Changing a minibinder against a thioesterase family protein

Our target is a thioesterase family protein from Alteromonadaceae.

Here is its sequence: MAAASLPWRYPSPFTKLWQIDASHLDHYNHVNNVAYLSQAEALAWSHSNSLGLQFSDYQSLNRAMVIKRHELDYHLPSHEGDSLQCATWIISCDNRLTLKRQFQFICERRKKTVFEALTTFVCVSLDTGAPKRLPEPFKEVYGNACIEPSL

And here is the 65-residue minibinder we start from: NKMTLSEETIREIAEEILRRAREAAEDPGGYSRNVIVDLLDVFYEILSEESFDLLLQIINEIMAQ

This is the structural model for those sequences.
């Protein structure tokens, strides 16, 4: 209910609630910038898991997704006791080589975005580190989840 | 609009991509993954699916050596 009413950038977000506690704070009592990125990484895995893909599936296919680039925006500070609704979307996977994810964290109380990220992942061979395309079954999963239709 | 190229031509492209990636690498004998991916993004827009898959195959073969 609450997550669905928030001003998301795109429809149909995958969301998880993040309760801010003291372990997430810097010396100024604001959420540490690294903590946002750590949460985004966890959220990306949660989303892939919800789509039926696990780390072991990548390993069995001799694949890994590695980060090529993060583009981060820190809009507002977050404080201990804040409840952040953390959203992610897959916005591009056409070439099955790179995958782009949008992240948006919104403070429930303020109803304002505190953090955004656009992350580009590259699929690589586990053995050599060379770029390698995701197999067709993965294309179906990520393609169905992608919010930018190919039309 | 997308091009299908001979295996010989695709191999030449792969070798040039890897030459540039090796030149950009910090480690001697390594490859800059970012250079490879940036150039692959360009060729993805030019090549047919068949030629792009062959390009990736050849790059993976060379890097595995």
């Amino acid at each position: 209910m609450a997550a669905a009413s928030l001003p998301w950038r795109y429809p149909s977000p995958f969301t998880k609630l993040w309760q801010i506690d003291a372990s997430h704070l810097d010396h100024y009592n604001h959420v540490n910038n690294v903590a946002y990125l750590s949460q985004a990484e966890a959220l990306a895995w949660s989303h892939s898991n919800s789509l039926g893909l696990q780390f072991s599936d990548y390993q069995s296919l001799n694949r890994a997704m590695v980060i090529k680039r993060h583009e981060l925006d820190y809009h507002l500070p977050s404080h201990e006791g804040d409840s952040l609704q953390c959203a992610t979307w897959i916005i591009s996977c056409d070439n099955r080589l790179t995958l782009k994810r949008q992240f948006q964290f919104i403070c429930e109380r303020r109803k304002k975005t505190v953090f955004e990220a656009l992350t580009t992942f590259v699929c690589v061979s586990l053995d050599t580190g060379a770029p390698k395309r995701l197999p067709e079954p993965f294309k179906e999963v990520y393609g169905n989840a992608c919010i930018e239709p190919s039309l | 609009n997308k091009m299908t190229l001979s295996e010989e031509t695709i191999r030449e492209i792969a070798e040039e991509i890897l030459r540039r990636a090796r030149e950009a690498a910090e480690d001697p004998g390594g490859y800059s993954r970012n250079v490879i991916v940036d150039l692959l993004d360009v060729f993805y827009e030019i090549l047919s699916e068949e030629s792009f898959d062959l390009l990736l195959q050849i790059i993976n073969e060379i890097m595995a050596q």

Every structure and binding effect I describe is a computational prediction, not a measurement.

The first candidate is Y44L, in the binder's second helix, where the tyrosine rests against target D94 and N95 and hydrogen bonds to the D94 backbone. The change is predicted to diminish binding. The leucine version cannot be placed reliably on the target, so we can only infer that the ring or its hydroxyl is useful. The starting design remains our baseline, the best design so far.

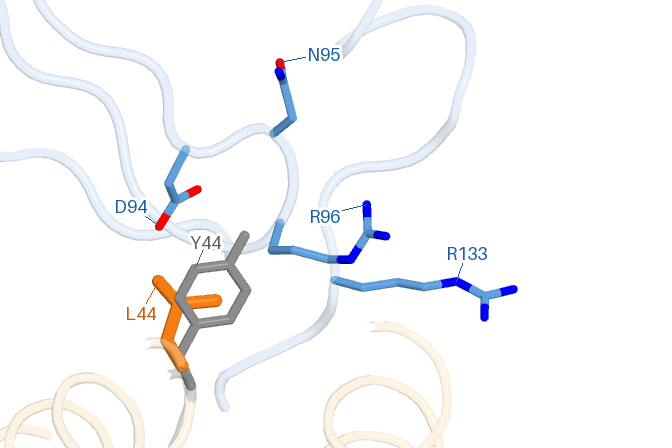
Y44L near target D94, N95, R96 and R133, with the old side chain gray, the new one orange and target residues blue. Here and below, any dashes link polar atoms that lie close in one sampled model; the description keeps to bonds found in a majority of the models.

Next comes N60D, in the third helix, where the asparagine hydrogen bonds to the backbone of target P131. This candidate ranks better and becomes the baseline. The aspartate hydrogen bonds to target T128, touches A130 and forms a salt bridge with K132. These contacts apparently outweigh the loss of hydrogen bonds from binder R33 and Y44 to the target backbone.

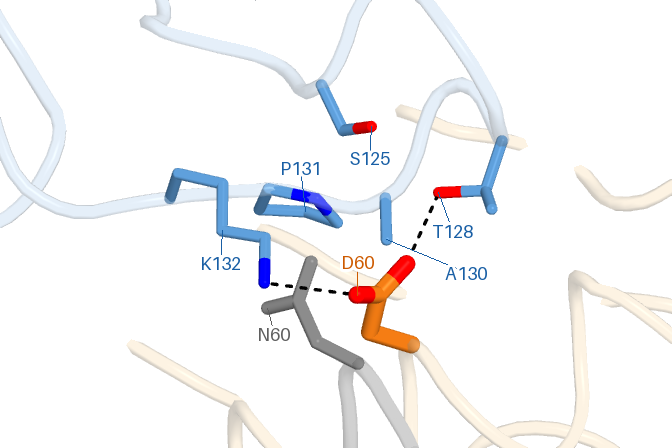
N60D with target T128, A130, P131 and K132.

Now take V37L, L40A and Y44F together, all in the second helix. Binder V37 lies against target K68 and V122, L40 against L97 and P131, and Y44 now against R96. The result is a predicted loss. Binder L37 adds target P131 and F44 shifts to N95, while A40 makes no lasting contact. Stripping nonpolar surface from position 40 is a plausible cause, but we cannot separate the changes.

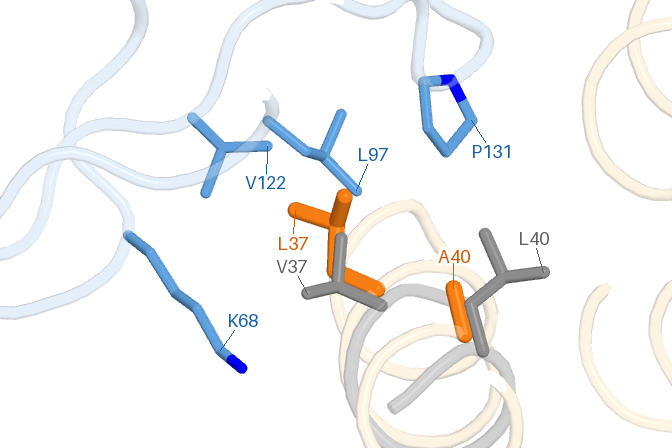
V37L and L40A with target K68, L97, V122 and P131.

In the same helix, N34A and Y44T replace residues that touch target K68 and R96, respectively. This is a poorer predicted binder. The alanine hardly reaches K68, while the threonine stays against R96 and adds a backbone hydrogen bond. Binder K2 also comes close to the like-charged target R96, and binder L56 leaves target L97. Repulsion or thinner packing could be responsible.

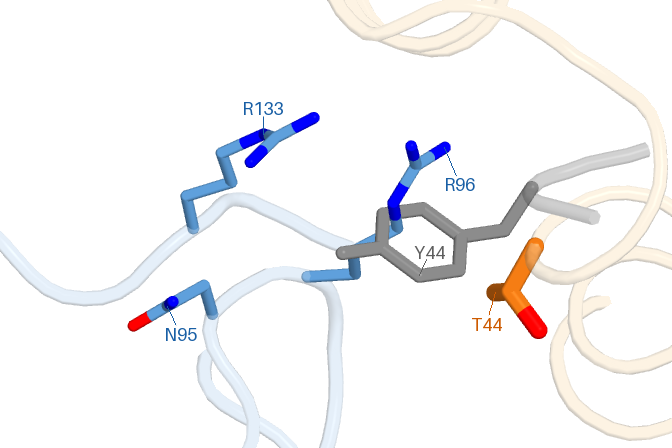
Y44T with target N95, R96 and R133.

What about F52D? This phenylalanine in the third helix leans on target R133. The change is predicted to boost binding, and we carry it forward. The aspartate forms salt bridges with target R96 and R133. A negative charge probably suits these arginines better than an aromatic ring does, even though binder D60 gives up its bridge to target K132.

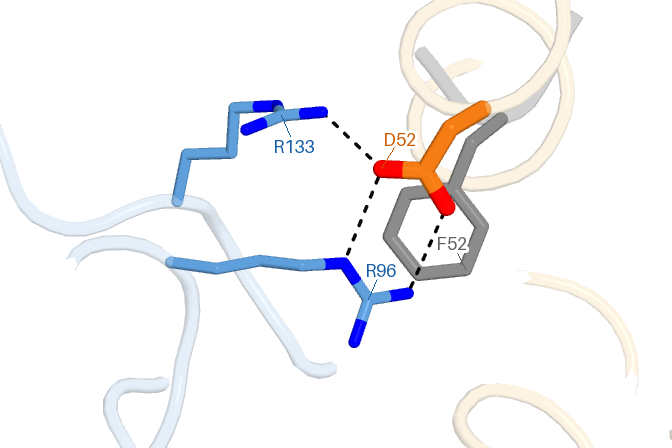
F52D with target R96 and R133.

One helical turn along, L56Y replaces a leucine that sits against target L97 and R133. The candidate ranks far worse. Yet the tyrosine keeps those neighbors, adds target P131 and K132, and hydrogen bonds to R96, so its own contacts do not explain the result. Binder D60 does lose target A130, and perhaps the larger ring disturbs how the helix sits.

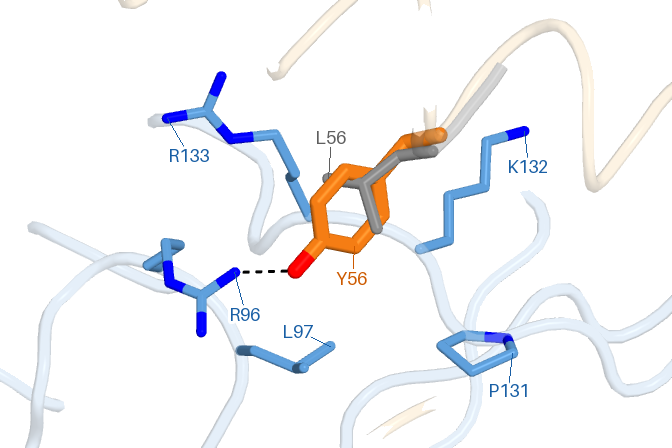
L56Y with target R96, L97, P131, K132 and R133.

The next candidate combines R33L, V37E and D52N. In the second helix, R33 touches target V66 and V124, and V37 touches K68 and V122; binder D52 bridges the arginines we just met. We get a large predicted loss. Binder L33 spreads over more nonpolar surface and E37 gains a salt bridge to target K68, but N52 only grazes target R96, and binder D41 loses its bridge to that arginine. Likely costs are the lost charge pairs and a carboxylate forced to shed water beside target V122.

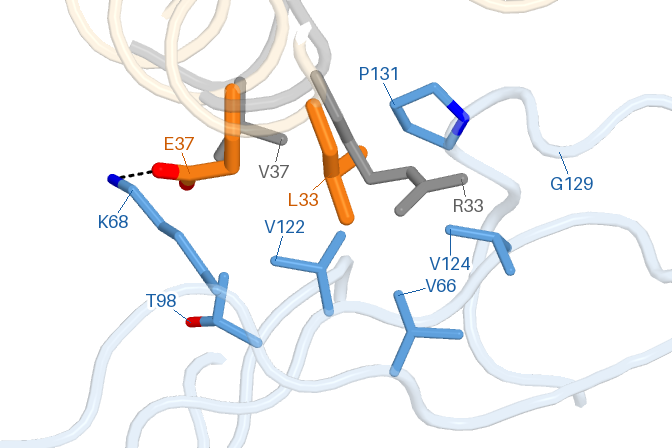
R33L and V37E with target V66, K68, V122, V124 and P131.

N34G removes a binder side chain that rests on target K68. Predicted binding is essentially unchanged, and the baseline stays. Glycine makes only a glancing contact with the lysine, which suggests that the asparagine contributes little there.

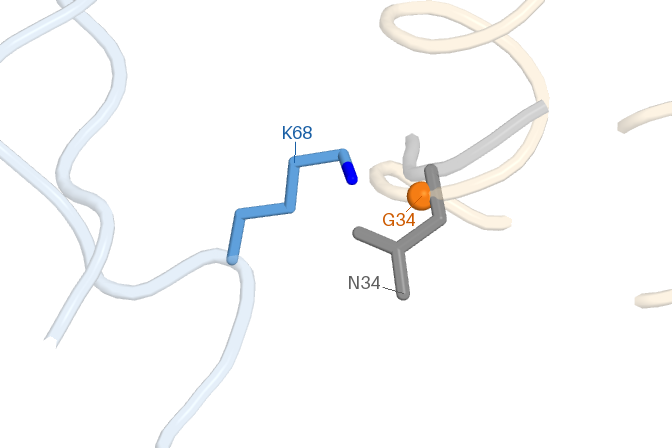
N34G beside target K68.

Now N34G comes with I36A and F43A, also in the second helix. Binder N34 touches target K68, I36 touches P131, and F43 has no persistent target partner. Together they are predicted to destabilize the complex severely. No dependable bound arrangement emerges for us to inspect. Trimming large nonpolar side chains might weaken both the interface and the binder's own fold.

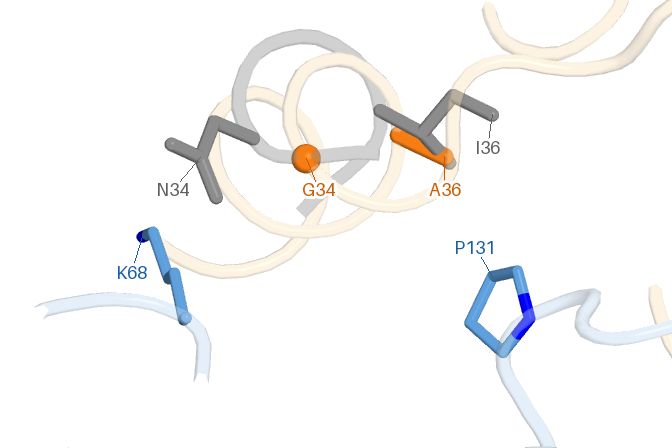
N34G and I36A with target K68 and P131.

Here is I36A alone, shortening the isoleucine that lies on target P131. It ranks worse. Alanine scarcely reaches the proline, and new contacts from binder L40 to target R96 and L97 apparently fail to compensate. So covering P131 seems to matter, although this change alone falls short of the previous candidate's large loss.

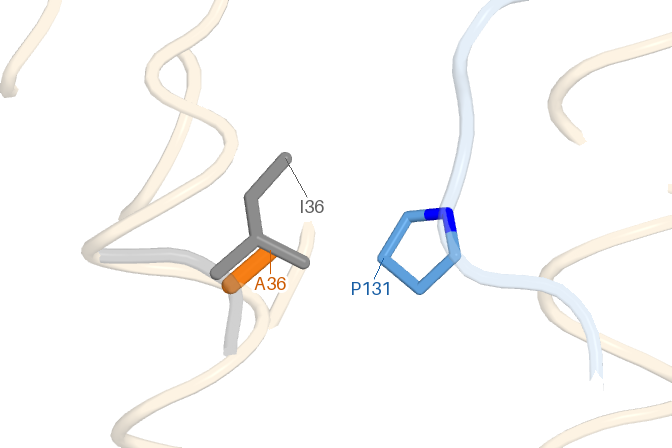
I36A beside target P131.

Consider E23I, E26G and R33I. Binder E23, in the first helix, and E26, in the following loop, have no regular contact with the target, while R33 lies on target V66 and V124. This is a better predicted binder, and all three changes enter the baseline. I33 settles against target P131, while I23 and G26 stay out of the interface. A nonpolar side chain plausibly suits the proline, but the other changes could act through the fold, so none gets sole credit.

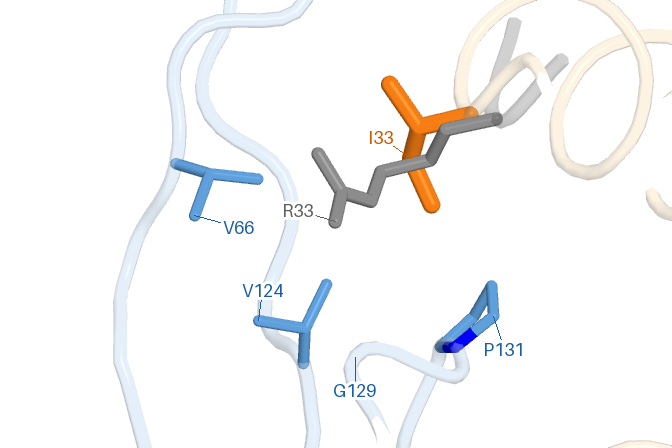
R33I with target V66, V124, G129 and P131.

From there we try I33K, D53E and L56A. Binder I33 touches target P131, D53 forms a salt bridge with R133, and L56 touches L97 and R133. The set is predicted to diminish binding sharply, and it yields no trustworthy placement on the target. Losing nonpolar packing from both helices at once is a possible reason, though we have no contacts to confirm it.

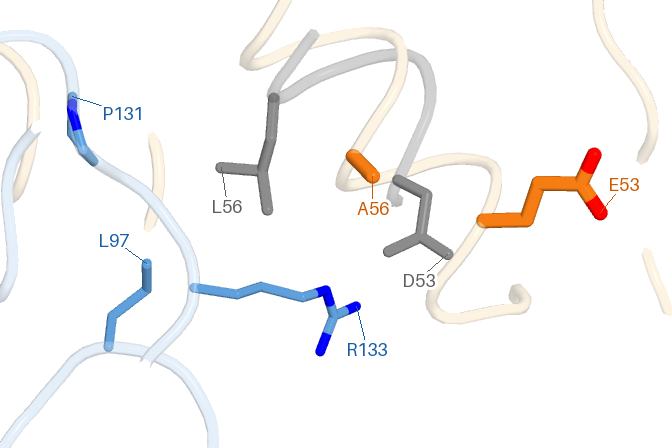
L56A and D53E, laid onto the baseline's pose, with target L97, P131 and R133.

Q57E alters a glutamine in the third helix that has no consistent target contact. It ranks about the same and is not kept. The glutamate finds no partner either, and binder E49 loses its bridge to target R133. Extra negative charge seems to offer little without a partner in reach.

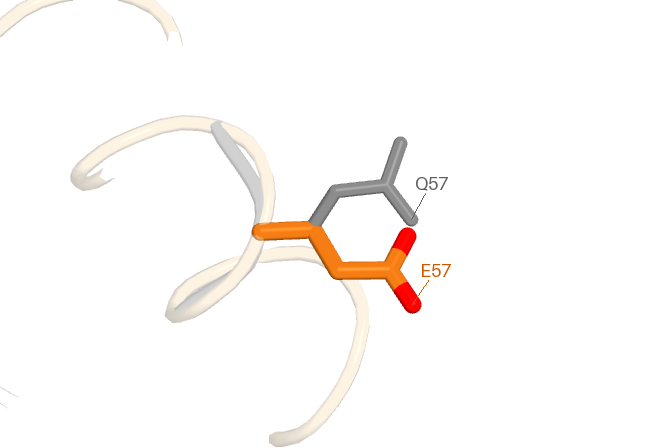
Q57E, with no target residue close enough to draw.

Over in the first helix, E8A replaces a glutamate that lies away from the target. There is no appreciable predicted gain or loss, so we keep E8. The alanine is also clear of the interface, which probably explains the indifference.

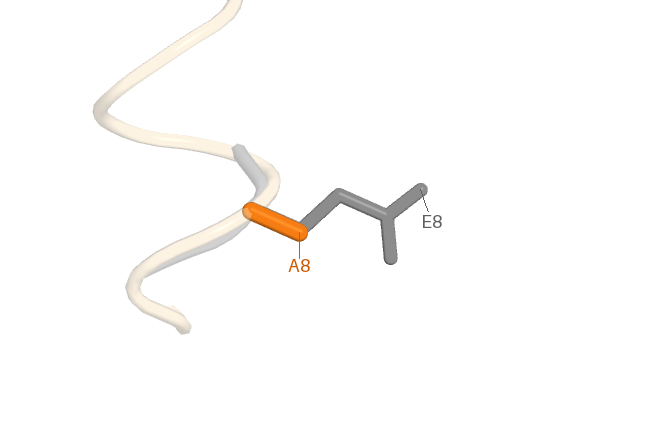
E8A, with no target residue nearby.

Now pair V37E with D52Q. The valine contacts target K68 and V122, and the aspartate bridges target R96 and R133. This candidate is a much poorer predicted binder. Binder E37 again pairs with target K68 and touches T98, while Q52 offers just a hydrogen bond to R133. Both candidates that charge position 37 and neutralize position 52 fare badly, perhaps for the same reasons, but neither tells us which change costs more.

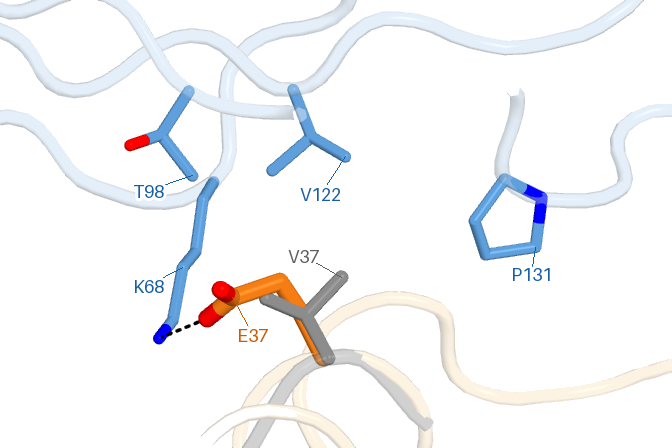
V37E with target K68, T98, V122 and P131.

N34G returns, this time with I46V. In the current baseline, N34 touches target K68 and hydrogen bonds to its backbone, while I46, further along the second helix, has no lasting target contact. The pair is predicted to stabilize the complex, and we keep both. G34 only brushes K68 and V46 stays off the target, so the contacts do not explain the gain. N34G alone was neutral, which hints at a role for I46V, but that was on a different baseline.

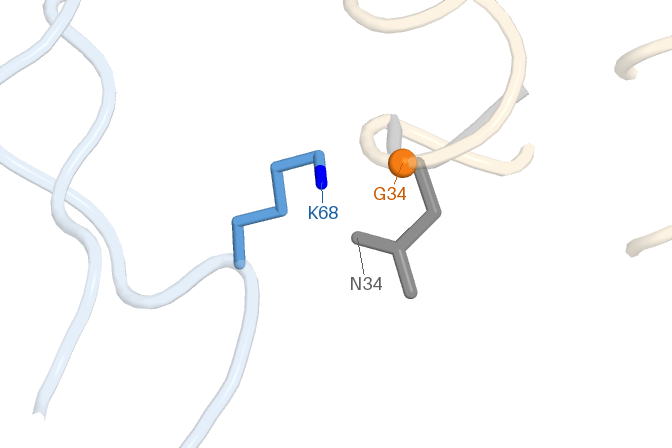
N34G with target K68.

L40Y puts an aromatic ring where the binder's leucine meets target P131. The predicted loss is large. The tyrosine lies against target L97 instead, and binder E49 loses its bridge to target R133. The ring may not fit where leucine does. Since alanine here was also part of a losing candidate, a medium-sized side chain looks suitable.

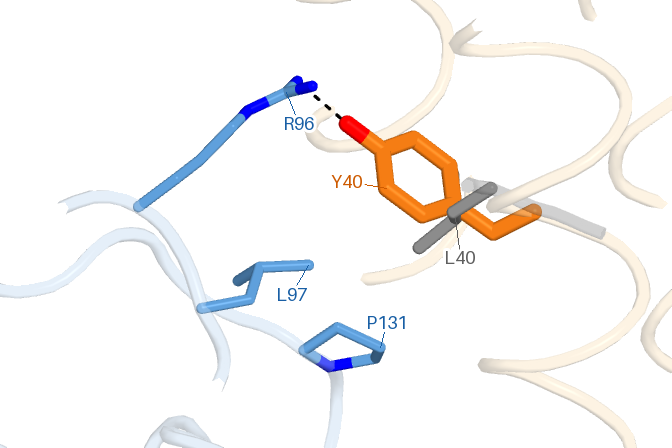
L40Y with target R96, L97 and P131.

Take I33R, V37F and E49D. Binder I33 now touches target V124 and P131, V37 touches K68 and V122, and E49, in the third helix, bridges to R133. The combination ranks far worse. Binder R33 moves to target V66, F37 spreads onto V66, V124 and P131, and the shorter D49 hardly reaches R133. Binder D41 also switches its bridge from target R96 to K68. Crowding by the ring and weaker pairing with the arginines could both contribute.

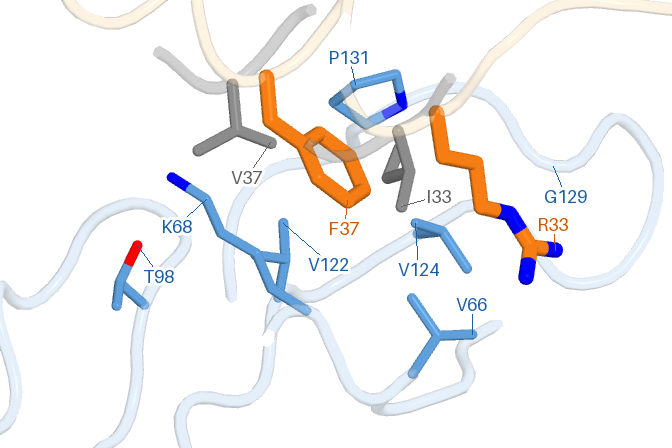
V37F and I33R with target V66, K68, V122, V124 and P131.

The best design overall therefore carries E23I, E26G, R33I, N34G, I46V, F52D and N60D. It is a far better predicted binder than the start, with a confidently modelled interface.

Here is its sequence: NKMTLSEETIREIAEEILRRARIAAGDPGGYSIGVIVDLLDVFYEVLSEESDDLLLQIIDEIMAQ

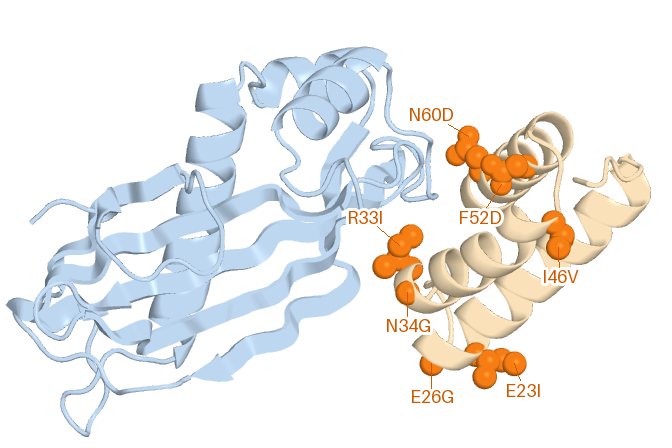
The final complex, with the target pale blue, the binder pale orange and side chains that differ from the start as orange spheres.

So what does this target want? On the binder's second helix, the predictions favor medium-sized aliphatic side chains, I33, I36, V37 and L40, over the target patch of V122, V124 and P131. Beside them, binder D38 pairs with target K68, while D41 and the tyrosine at 44 meet target R96. On the third helix they favor acids that can reach a partner: E49 and D53 at target R133, D52 between R96 and R133, and D60 hydrogen bonding to T128. Binder L56 and M63 add nonpolar packing at target L97 and A130, respectively.

The predictions argue against tyrosine at binder positions 40 and 56, alanine at 36 and leucine at 44. With less certainty, because the changes came in groups, they also disfavor a charged or bulky residue at 37 and a neutral amide at 52. Across these candidates, they favor side chains of fitting size and well-placed charge over those that simply touch more of the target.